# Substitutions at a helical binder's interface with an MmcQ/YjbR family protein

The target is a bacterial MmcQ/YjbR family DNA-binding protein.

Target sequence: MDKQQLLDYCLMKPGSEQDYQSDWQADRVRVAEKMFALIGEAYGRPVISLKCGIELAEQLRDRHAEIIPGYYLNKAHWNSVYLDGALPDSQFYQLIDISYQLVVAGLSKKKRQELGI

Starting binder: MEKELIEAIKNAKTPEEFHEALFKYLFLMMKKYGDFSEETYEIVEEIADEIVRENGLDPAELRKIFSMTLMDVKMNLEDYLQ

This is the structural model for those sequences.
Amino acid sequence: MDKQQLLDYCLMKPGSEQDYQSDWQADRVRVAEKMFALIGEAYGRPVISLKCGIELAEQLRDRHAEIIPGYYLNKAHWNSVYLDGALPDSQFYQLIDISYQLVVAGLSKKKRQELGI
Amino acid sequence: MEKELIEAIKNAKTPEEFHEALFKYLFLMMKKYGDFSEETYEIVEEIADEIVRENGLDPAELRKIFSMTLMDVKMNLEDYLQ
Repeated sequence: MDKQQLLDYCLMKPGSEQDYQSDWQADRVRVAEKMFALIGEAYGRPVISLKCGIELAEQLRDRHAEIIPGYYLNKAHWNSVYLDGALPDSQFYQLIDISYQLVVAGLSKKKRQELGI
Repeated sequence: MEKELIEAIKNAKTPEEFHEALFKYLFLMMKKYGDFSEETYEIVEEIADEIVRENGLDPAELRKIFSMTLMDVKMNLEDYLQ
């Protein structure tokens, strides 16, 4: 999986904004100031870290060696996904969609209206 | 309870142990006080310096963990309470 393709896909999400976090050596993508994707490194390998429902996060980790508990994030609510494994591109896009929708669902109706989402 | 969590941070031998203990402490402090005080920052920074000296952990890695954990707790507290 290519890092720039993932970043481009994240930035197509309505209201998304990117910044680089030098202390984390990672690209952060947020909607309404809340992170839904972090593209950096874990254990010397490129990862994207994404929010996920607790049960699905566990199922994904059980089924896919490329999916680990959120690196330096809450381990129940975040997964980190290795970019250099065998996971198909379409599954990365699905996981990004899940993370984005979870964060958006947590926003107030007023804030969603302000952002046009 | 705060003192117990601080002791757990002091006893961390790996970056993963530091993150786990730090998350619990910062989560409690944010839940209890609604923000991180300057004293909270100073306590964690002092402990991190001590761990570097005594356990040889990488100070850059501990700074990364601290910064990420602060963001995670501050921005996601309500989600984690549900």

Every structure and every outcome described here was computed, not measured, so whether any of these designs really binds is unknown.

## H19S + R63S + D72P

What happens when binder H19, on helix 2, becomes serine while R63 and D72, both on helix 4, become serine and proline? Predicted affinity is far lower, and the starting design remains the running best. There, H19 lies against target Y72 and L73 and hydrogen-bonds to the backbone of Y72. D72 touches L73 and hydrogen-bonds to the backbone of N74, while R63 has no steady contact. The variant has no reliably predicted placement, so its new contacts can't be read. Proline is a poor fit within a helix, which may contribute, but the three substitutions are not separated.

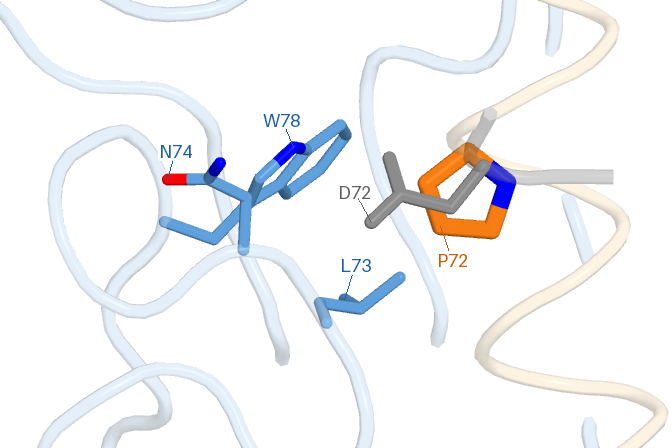
D72P laid onto the earlier design's pose, with the old side chain gray, the new one orange and target residues L73, N74 and W78 blue. Dashes in these pictures mark polar contacts in a single prediction; a bond that most other predictions lack is treated as absent in the text.

## F23Y + K64R + I65L

Each of these substitutions keeps much of the original character: F23→Y on helix 2, K64→R and I65→L on helix 4. Does that similarity preserve the binding? The variant ranks far lower in the predictions, and the running best is unchanged. Y23 still lies against target N74 and adds a hydrogen bond to it. R64 keeps W24 but trades contact with Y72 for hydrogen bonds to Y71 and the backbone of E41. L65 stays on Y72. Elsewhere, binder D79 gains a salt bridge with K34 and N76 loses its hydrogen bond to K51. These mixed changes don't explain so large a drop.

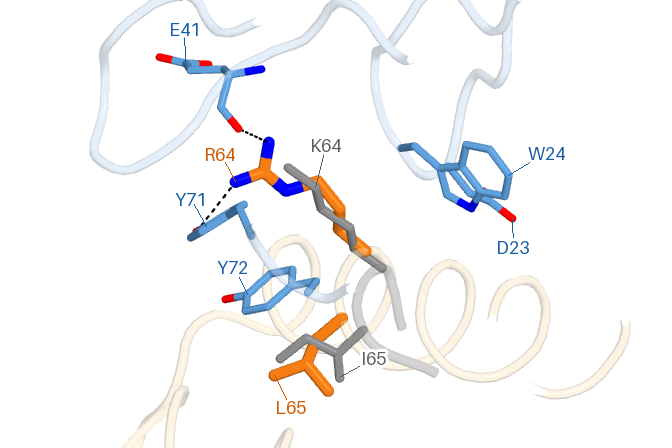
K64R and I65L beside target residues D23, W24, E41, Y71 and Y72.

## P15V + R63E + K64M

How does the interface respond to P15→V on helix 2, together with R63→E and K64→M on helix 4? The combination is computed to be strongly unfavorable, so the running best stays. The contacts hardly move: residue 15 grazes target Y72 before and after, residue 63 has no steady partner, and M64 covers W24 and Y72 as K64 did. What does change is charge, with one positive side chain neutralized and another reversed. That may matter here, though the variant can't say which substitution is responsible.

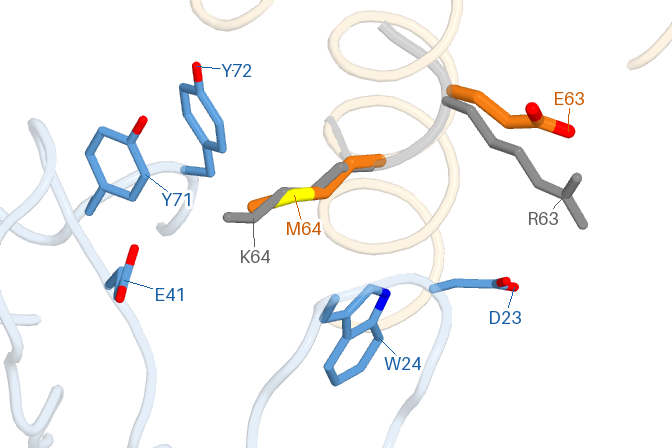
K64M and R63E beside target residues D23, W24, E41, Y71 and Y72.

## E61R

Binder E61, on helix 4, hydrogen-bonds to target Y71 and Y72 and lies against Y72. Could a long, positively charged arginine do the same work? This single substitution is predicted to impair binding severely, and it is not kept. R61 retains a hydrogen bond to Y72 but loses the one to Y71 and the packing against Y72. The acidic side chain probably suits these two tyrosine hydroxyls better.

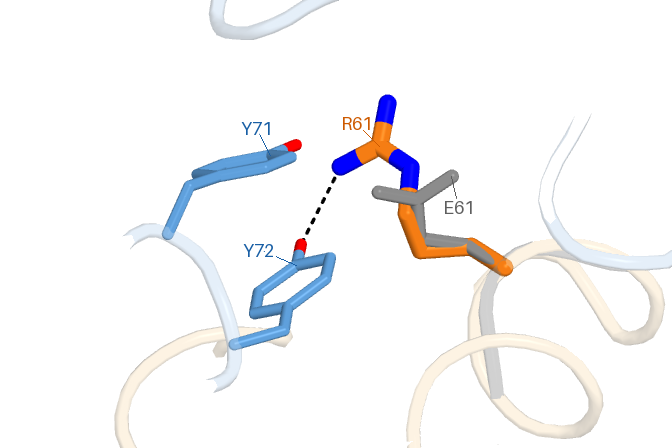
E61R beside target residues Y71 and Y72.

## H19F

At position 19 on helix 2, what if histidine gives way to phenylalanine, which is aromatic but cannot hydrogen-bond through its side chain? Predicted affinity is higher, and F19 is carried forward in the new running best. The hydrogen bond from H19 to the backbone of target Y72 disappears. In exchange, F19 covers Y72, L73 and K75, where histidine reached only the first two. Binder D72 also gains a hydrogen bond to W78. A larger nonpolar ring plausibly suits this patch better than a polar one.

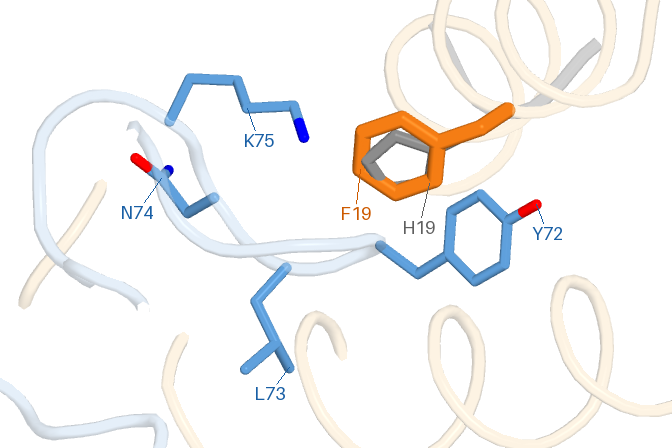
H19F beside target residues Y72, L73, N74 and K75.

## E16H + M68E + Y80A

With F19 in place, consider E16→H on helix 2 combined with M68→E and Y80→A on helix 4. What becomes of the interface? The variant ranks far lower in the predictions, and the running best holds. Before the change, E16 only grazes target Y43. M68 rests on W24, Y72 and L73, and Y80 covers N74 and H77 while hydrogen-bonding to W78. No dependable pose emerges afterward. Placing a charge where M68 meets largely nonpolar surface is a likely problem, but losing the Y80 ring could be another.

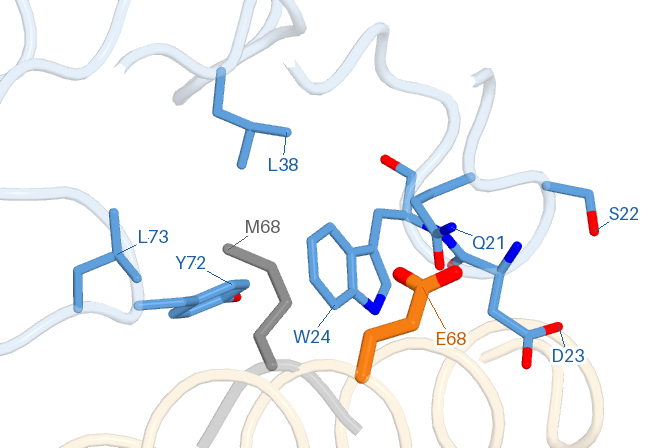
M68E laid onto the earlier design's pose, beside target residues Q21, S22, D23, W24, L38, Y72 and L73.

## I65Y + D72N + D79Y

Now three helix 4 positions change: I65→Y, D72→N and D79→Y. Two acids are lost and two aromatic rings arrive. Is that a good exchange? It is predicted to impair binding severely, and none of the three is kept. In the running best, I65 lies on target Y72, D72 contacts L73 and hydrogen-bonds to W78 and the backbone of N74, and D79 forms a salt bridge with K51. The variant's pose is too uncertain to show what replaces them. Removing negative charge opposite a lysine may well hurt, though its share of the loss is unknown.

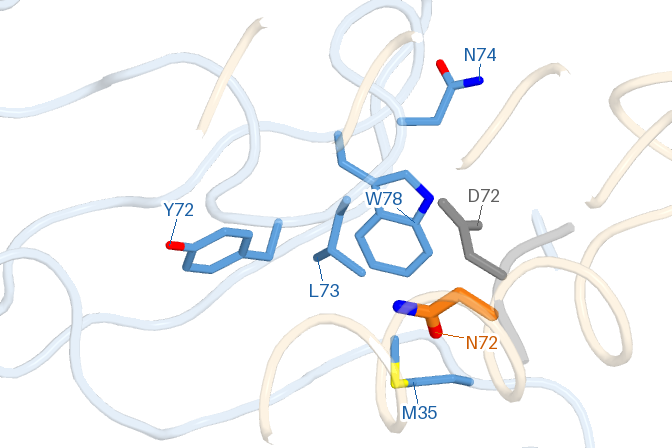
D72N beside target residues M35, Y72, L73, N74 and W78.

## F19I + M68F + Y80F

What if F19 on helix 2 becomes isoleucine, while M68 and Y80 on helix 4 both become phenylalanine? All three positions remain nonpolar or aromatic. Even so, predicted affinity is far lower and the running best stands. F19 had covered target Y72, L73 and K75; M68 had covered W24, Y72 and L73; Y80 had touched N74 and H77. Y80F also removes the hydroxyl, and with it any side-chain hydrogen bond to W78. The model gives no trustworthy placement, so the loss can't be divided among the three.

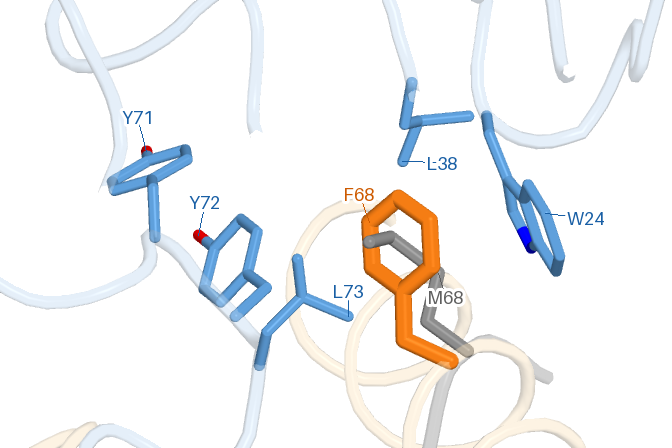
M68F beside target residues W24, L38, Y71, Y72 and L73.

## M68F

Taken alone, does a phenylalanine at helix 4 position 68 serve as well as the methionine? It is computed to be strongly unfavorable, and M68 is retained. Methionine lies across target W24, Y72 and L73, while the phenylalanine variant has no reliable pose to compare. Since both residues are nonpolar, the rigid ring's shape is the likelier difficulty. This single change is also enough to account for a large loss in the preceding combination, whatever its other two substitutions do.

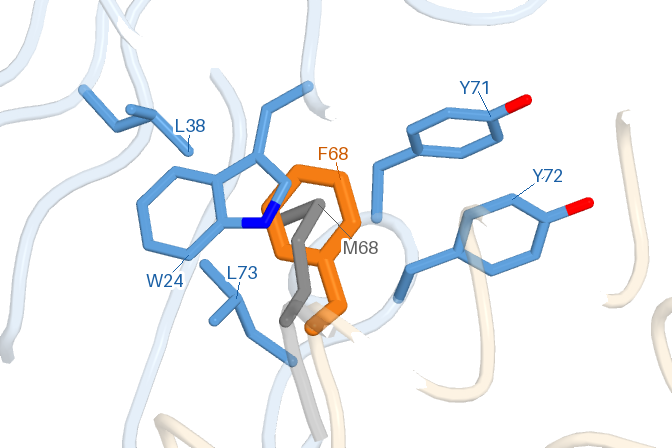
M68F, as a single substitution, beside target residues W24, L38, Y71, Y72 and L73.

## F19T + I65R + M71V

Here F19 on helix 2 becomes threonine, and on helix 4 I65 becomes arginine and M71 becomes valine. How much does the interface depend on those larger nonpolar groups? The variant ranks far lower in the predictions and is set aside. T19 keeps only target L73, losing Y72 and K75. R65 stays on Y72 and adds a hydrogen bond to the backbone of Y71. V71 keeps W24 but loses M35. Binder E16, E20 and K64 gain contacts with Y43, K75 and Q25, while S67, M68 and D72 each lose one. Reduced nonpolar coverage is a reasonable explanation, but a shared one.

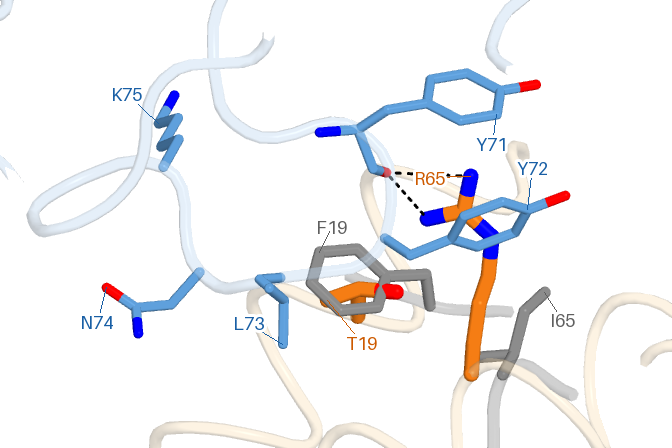
F19T and I65R beside target residues Y71, Y72, L73, N74 and K75.

## M71V

What does the shorter, branched valine do at helix 4 position 71 by itself? Predicted affinity is lower, plainly though not drastically, so M71 stays. Methionine spans target W24 and M35; valine reaches only W24. The smaller side chain probably leaves part of this nonpolar surface uncovered.

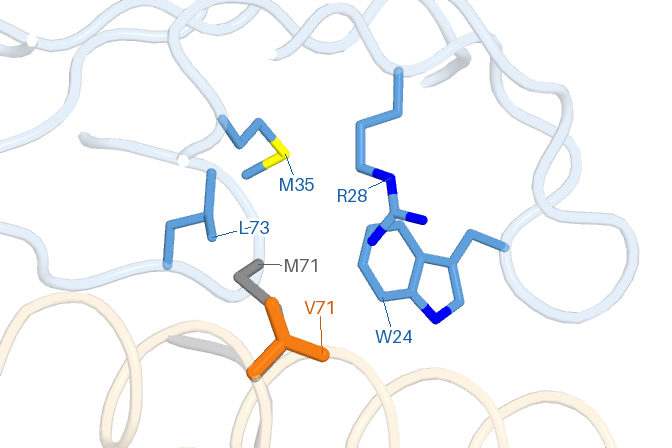
M71V beside target residues W24, R28, M35 and L73.

## K64E

Binder K64, on helix 4, lies against target W24 and Y72. If its charge is reversed, does the contact survive, and does the binding? The contact does, but the substitution is predicted to impair binding severely, leaving the running best as it was. E64 still touches both aromatics, while binder D72 loses its hydrogen bond to W78. With direct contacts so similar, the reversed charge is the more likely cause.

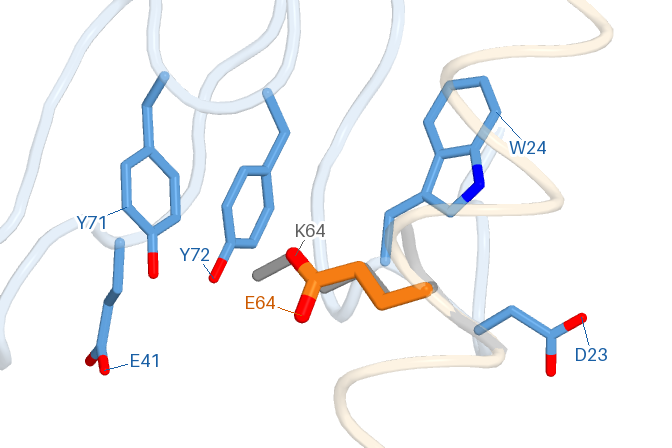
K64E beside target residues D23, W24, E41, Y71 and Y72.

## F19L + E61D + M71Y

Suppose F19 on helix 2 becomes leucine, while E61 shortens to aspartate and M71 becomes tyrosine on helix 4. Can new contacts compensate for old ones? The variant ranks far lower in the predictions, and the running best remains. L19 loses target K75, and D61 loses its hydrogen bond to Y71. Y71 of the binder keeps W24 and M35 and gains hydrogen bonds to the backbones of E33 and M35. P15, M75 and D79 also gain contacts, but D72 loses L73 and the N74 backbone, and Y80 loses N74. The added hydrogen bonds evidently don't offset the rest, and no single culprit can be named.

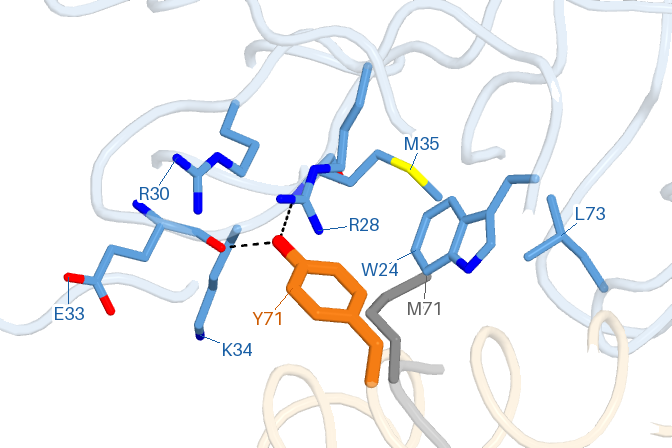
M71Y beside target residues W24, R28, R30, E33, K34, M35 and L73.

## P15V + E16I + R63A

These three positions sit at the margin: P15 and E16 on helix 2 graze target Y72 and Y43, and R63 on helix 4 grazes D23. Do valine, isoleucine and alanine matter there? Together they are computed to be strongly unfavorable, and the running best is kept. The variant lacks a dependable pose, so the contacts offer no account. Two charged side chains are lost, which may play a part.

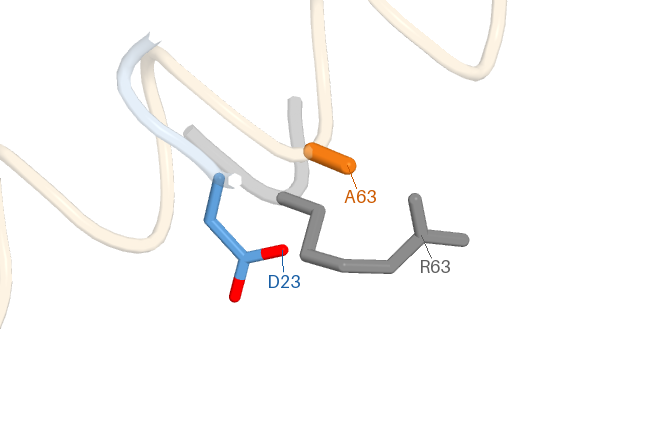
R63A laid onto the earlier design's pose, beside target residue D23.

## P15N + E16M + D72S

What follows from P15→N and E16→M on helix 2 with D72→S on helix 4? Predicted affinity is far lower, and nothing is carried forward. The binder shifts on the target. N15 still grazes Y72, and M16 now rests on Y71 and Y72. S72 gives up L73, W78 and the N74 backbone for a hydrogen bond to the backbone of Y72. M75 and E78 gain contacts, while F19, F23 and E61 each lose one. Losing the acid at position 72 may help dislodge the original arrangement, but the substitutions are not isolated.

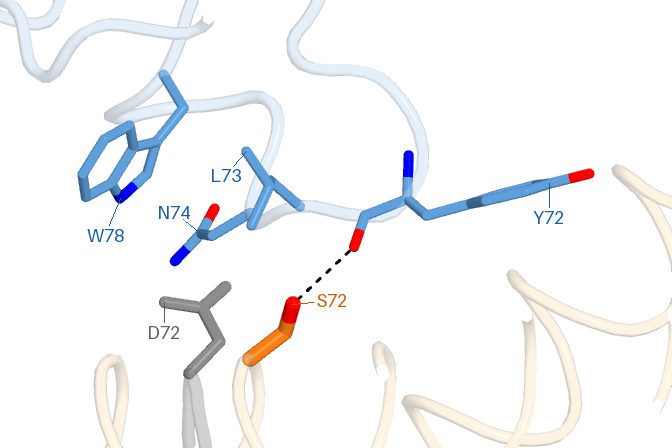
D72S beside target residues Y72, L73, N74 and W78.

## E16D + E20D + L77F

Two helix 2 glutamates shorten to aspartate, E16→D and E20→D, while L77 on helix 4 becomes phenylalanine. Is such a modest set of changes felt at all? It is predicted to improve binding, and all three substitutions join F19 in the new running best. D16 hydrogen-bonds to target Y43 and lies against it, where E16 only grazed it. D20 still just grazes K75, and F77 has no steady target contact. Binder D72 loses its hydrogen bond to W78. The firmer Y43 contact is a plausible source of the gain, although the three changes came together.

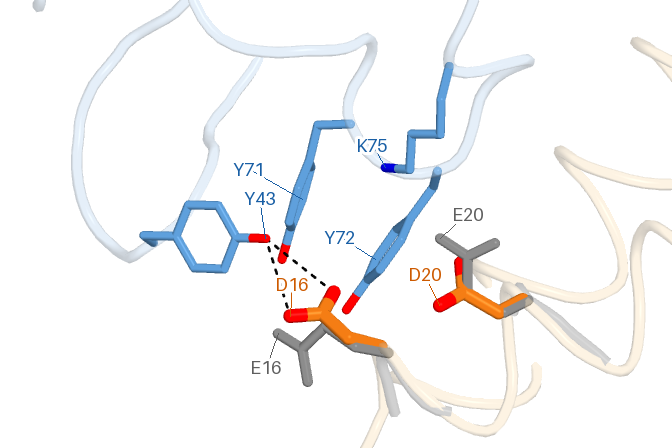
E16D and E20D beside target residues Y43, Y71, Y72 and K75.

## R63K

Does it matter which positive residue occupies helix 4 position 63? Predicted affinity is essentially unchanged, so the running best keeps R63. K63 touches target D23 and forms a salt bridge with it, whereas R63 has no steady contact. An exposed salt bridge may add little, because both partners must give up water.

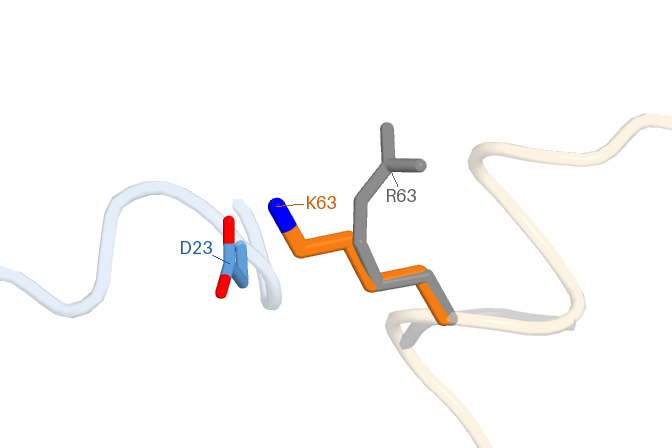
R63K beside target residue D23.

## K24E

Finally, what does a charge reversal do at binder position 24, on helix 2? It ranks level with the running best and is not adopted. Neither K24 nor E24 has a steady target contact, which fits the lack of effect.

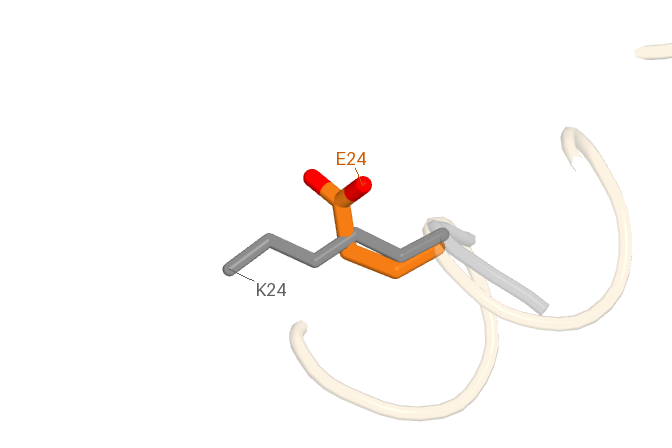
K24E, with no target residue close enough to be drawn.

## The overall best design

The best-ranked design carries H19F + E16D + E20D + L77F, and its predicted affinity is higher than the starting design's.

Final binder: MEKELIEAIKNAKTPDEFFDALFKYLFLMMKKYGDFSEETYEIVEEIADEIVRENGLDPAELRKIFSMTLMDVKMNFEDYLQ

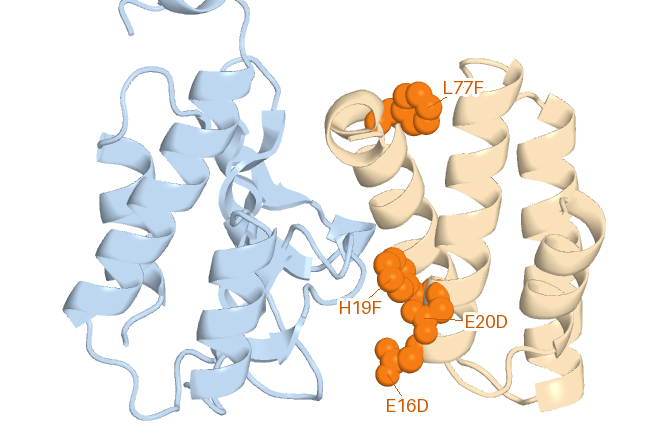
The whole final complex, with the target pale blue, the binder pale orange and the side chains that differ from the start shown as orange spheres.

## What this target wants from a binder

The predictions favor a nonpolar core facing target W24, M35, Y72 and L73. Position 19 does best with phenylalanine; serine, isoleucine, threonine and leucine appear only in losing combinations. Methionine is favored at 68, where phenylalanine alone is very costly, and at 71, where valine alone is plainly worse.

Around that core, charge and polarity matter. Glutamate at 61 serves Y71 and Y72, and arginine is a poor replacement. Lysine at 64 should not become glutamate. Aspartate at 72 and 79 and tyrosine at 80 make polar contacts worth keeping, though their replacements were never tested alone. Aspartate at 16 is a promising partner for Y43, with the credit shared.

Away from the contacts there is more freedom: position 24 tolerates either charge, and 63 accepts lysine or arginine. Above all, the predictions warn against judging a substitution by contact gains alone, since several variants gain hydrogen bonds or salt bridges and still rank far lower.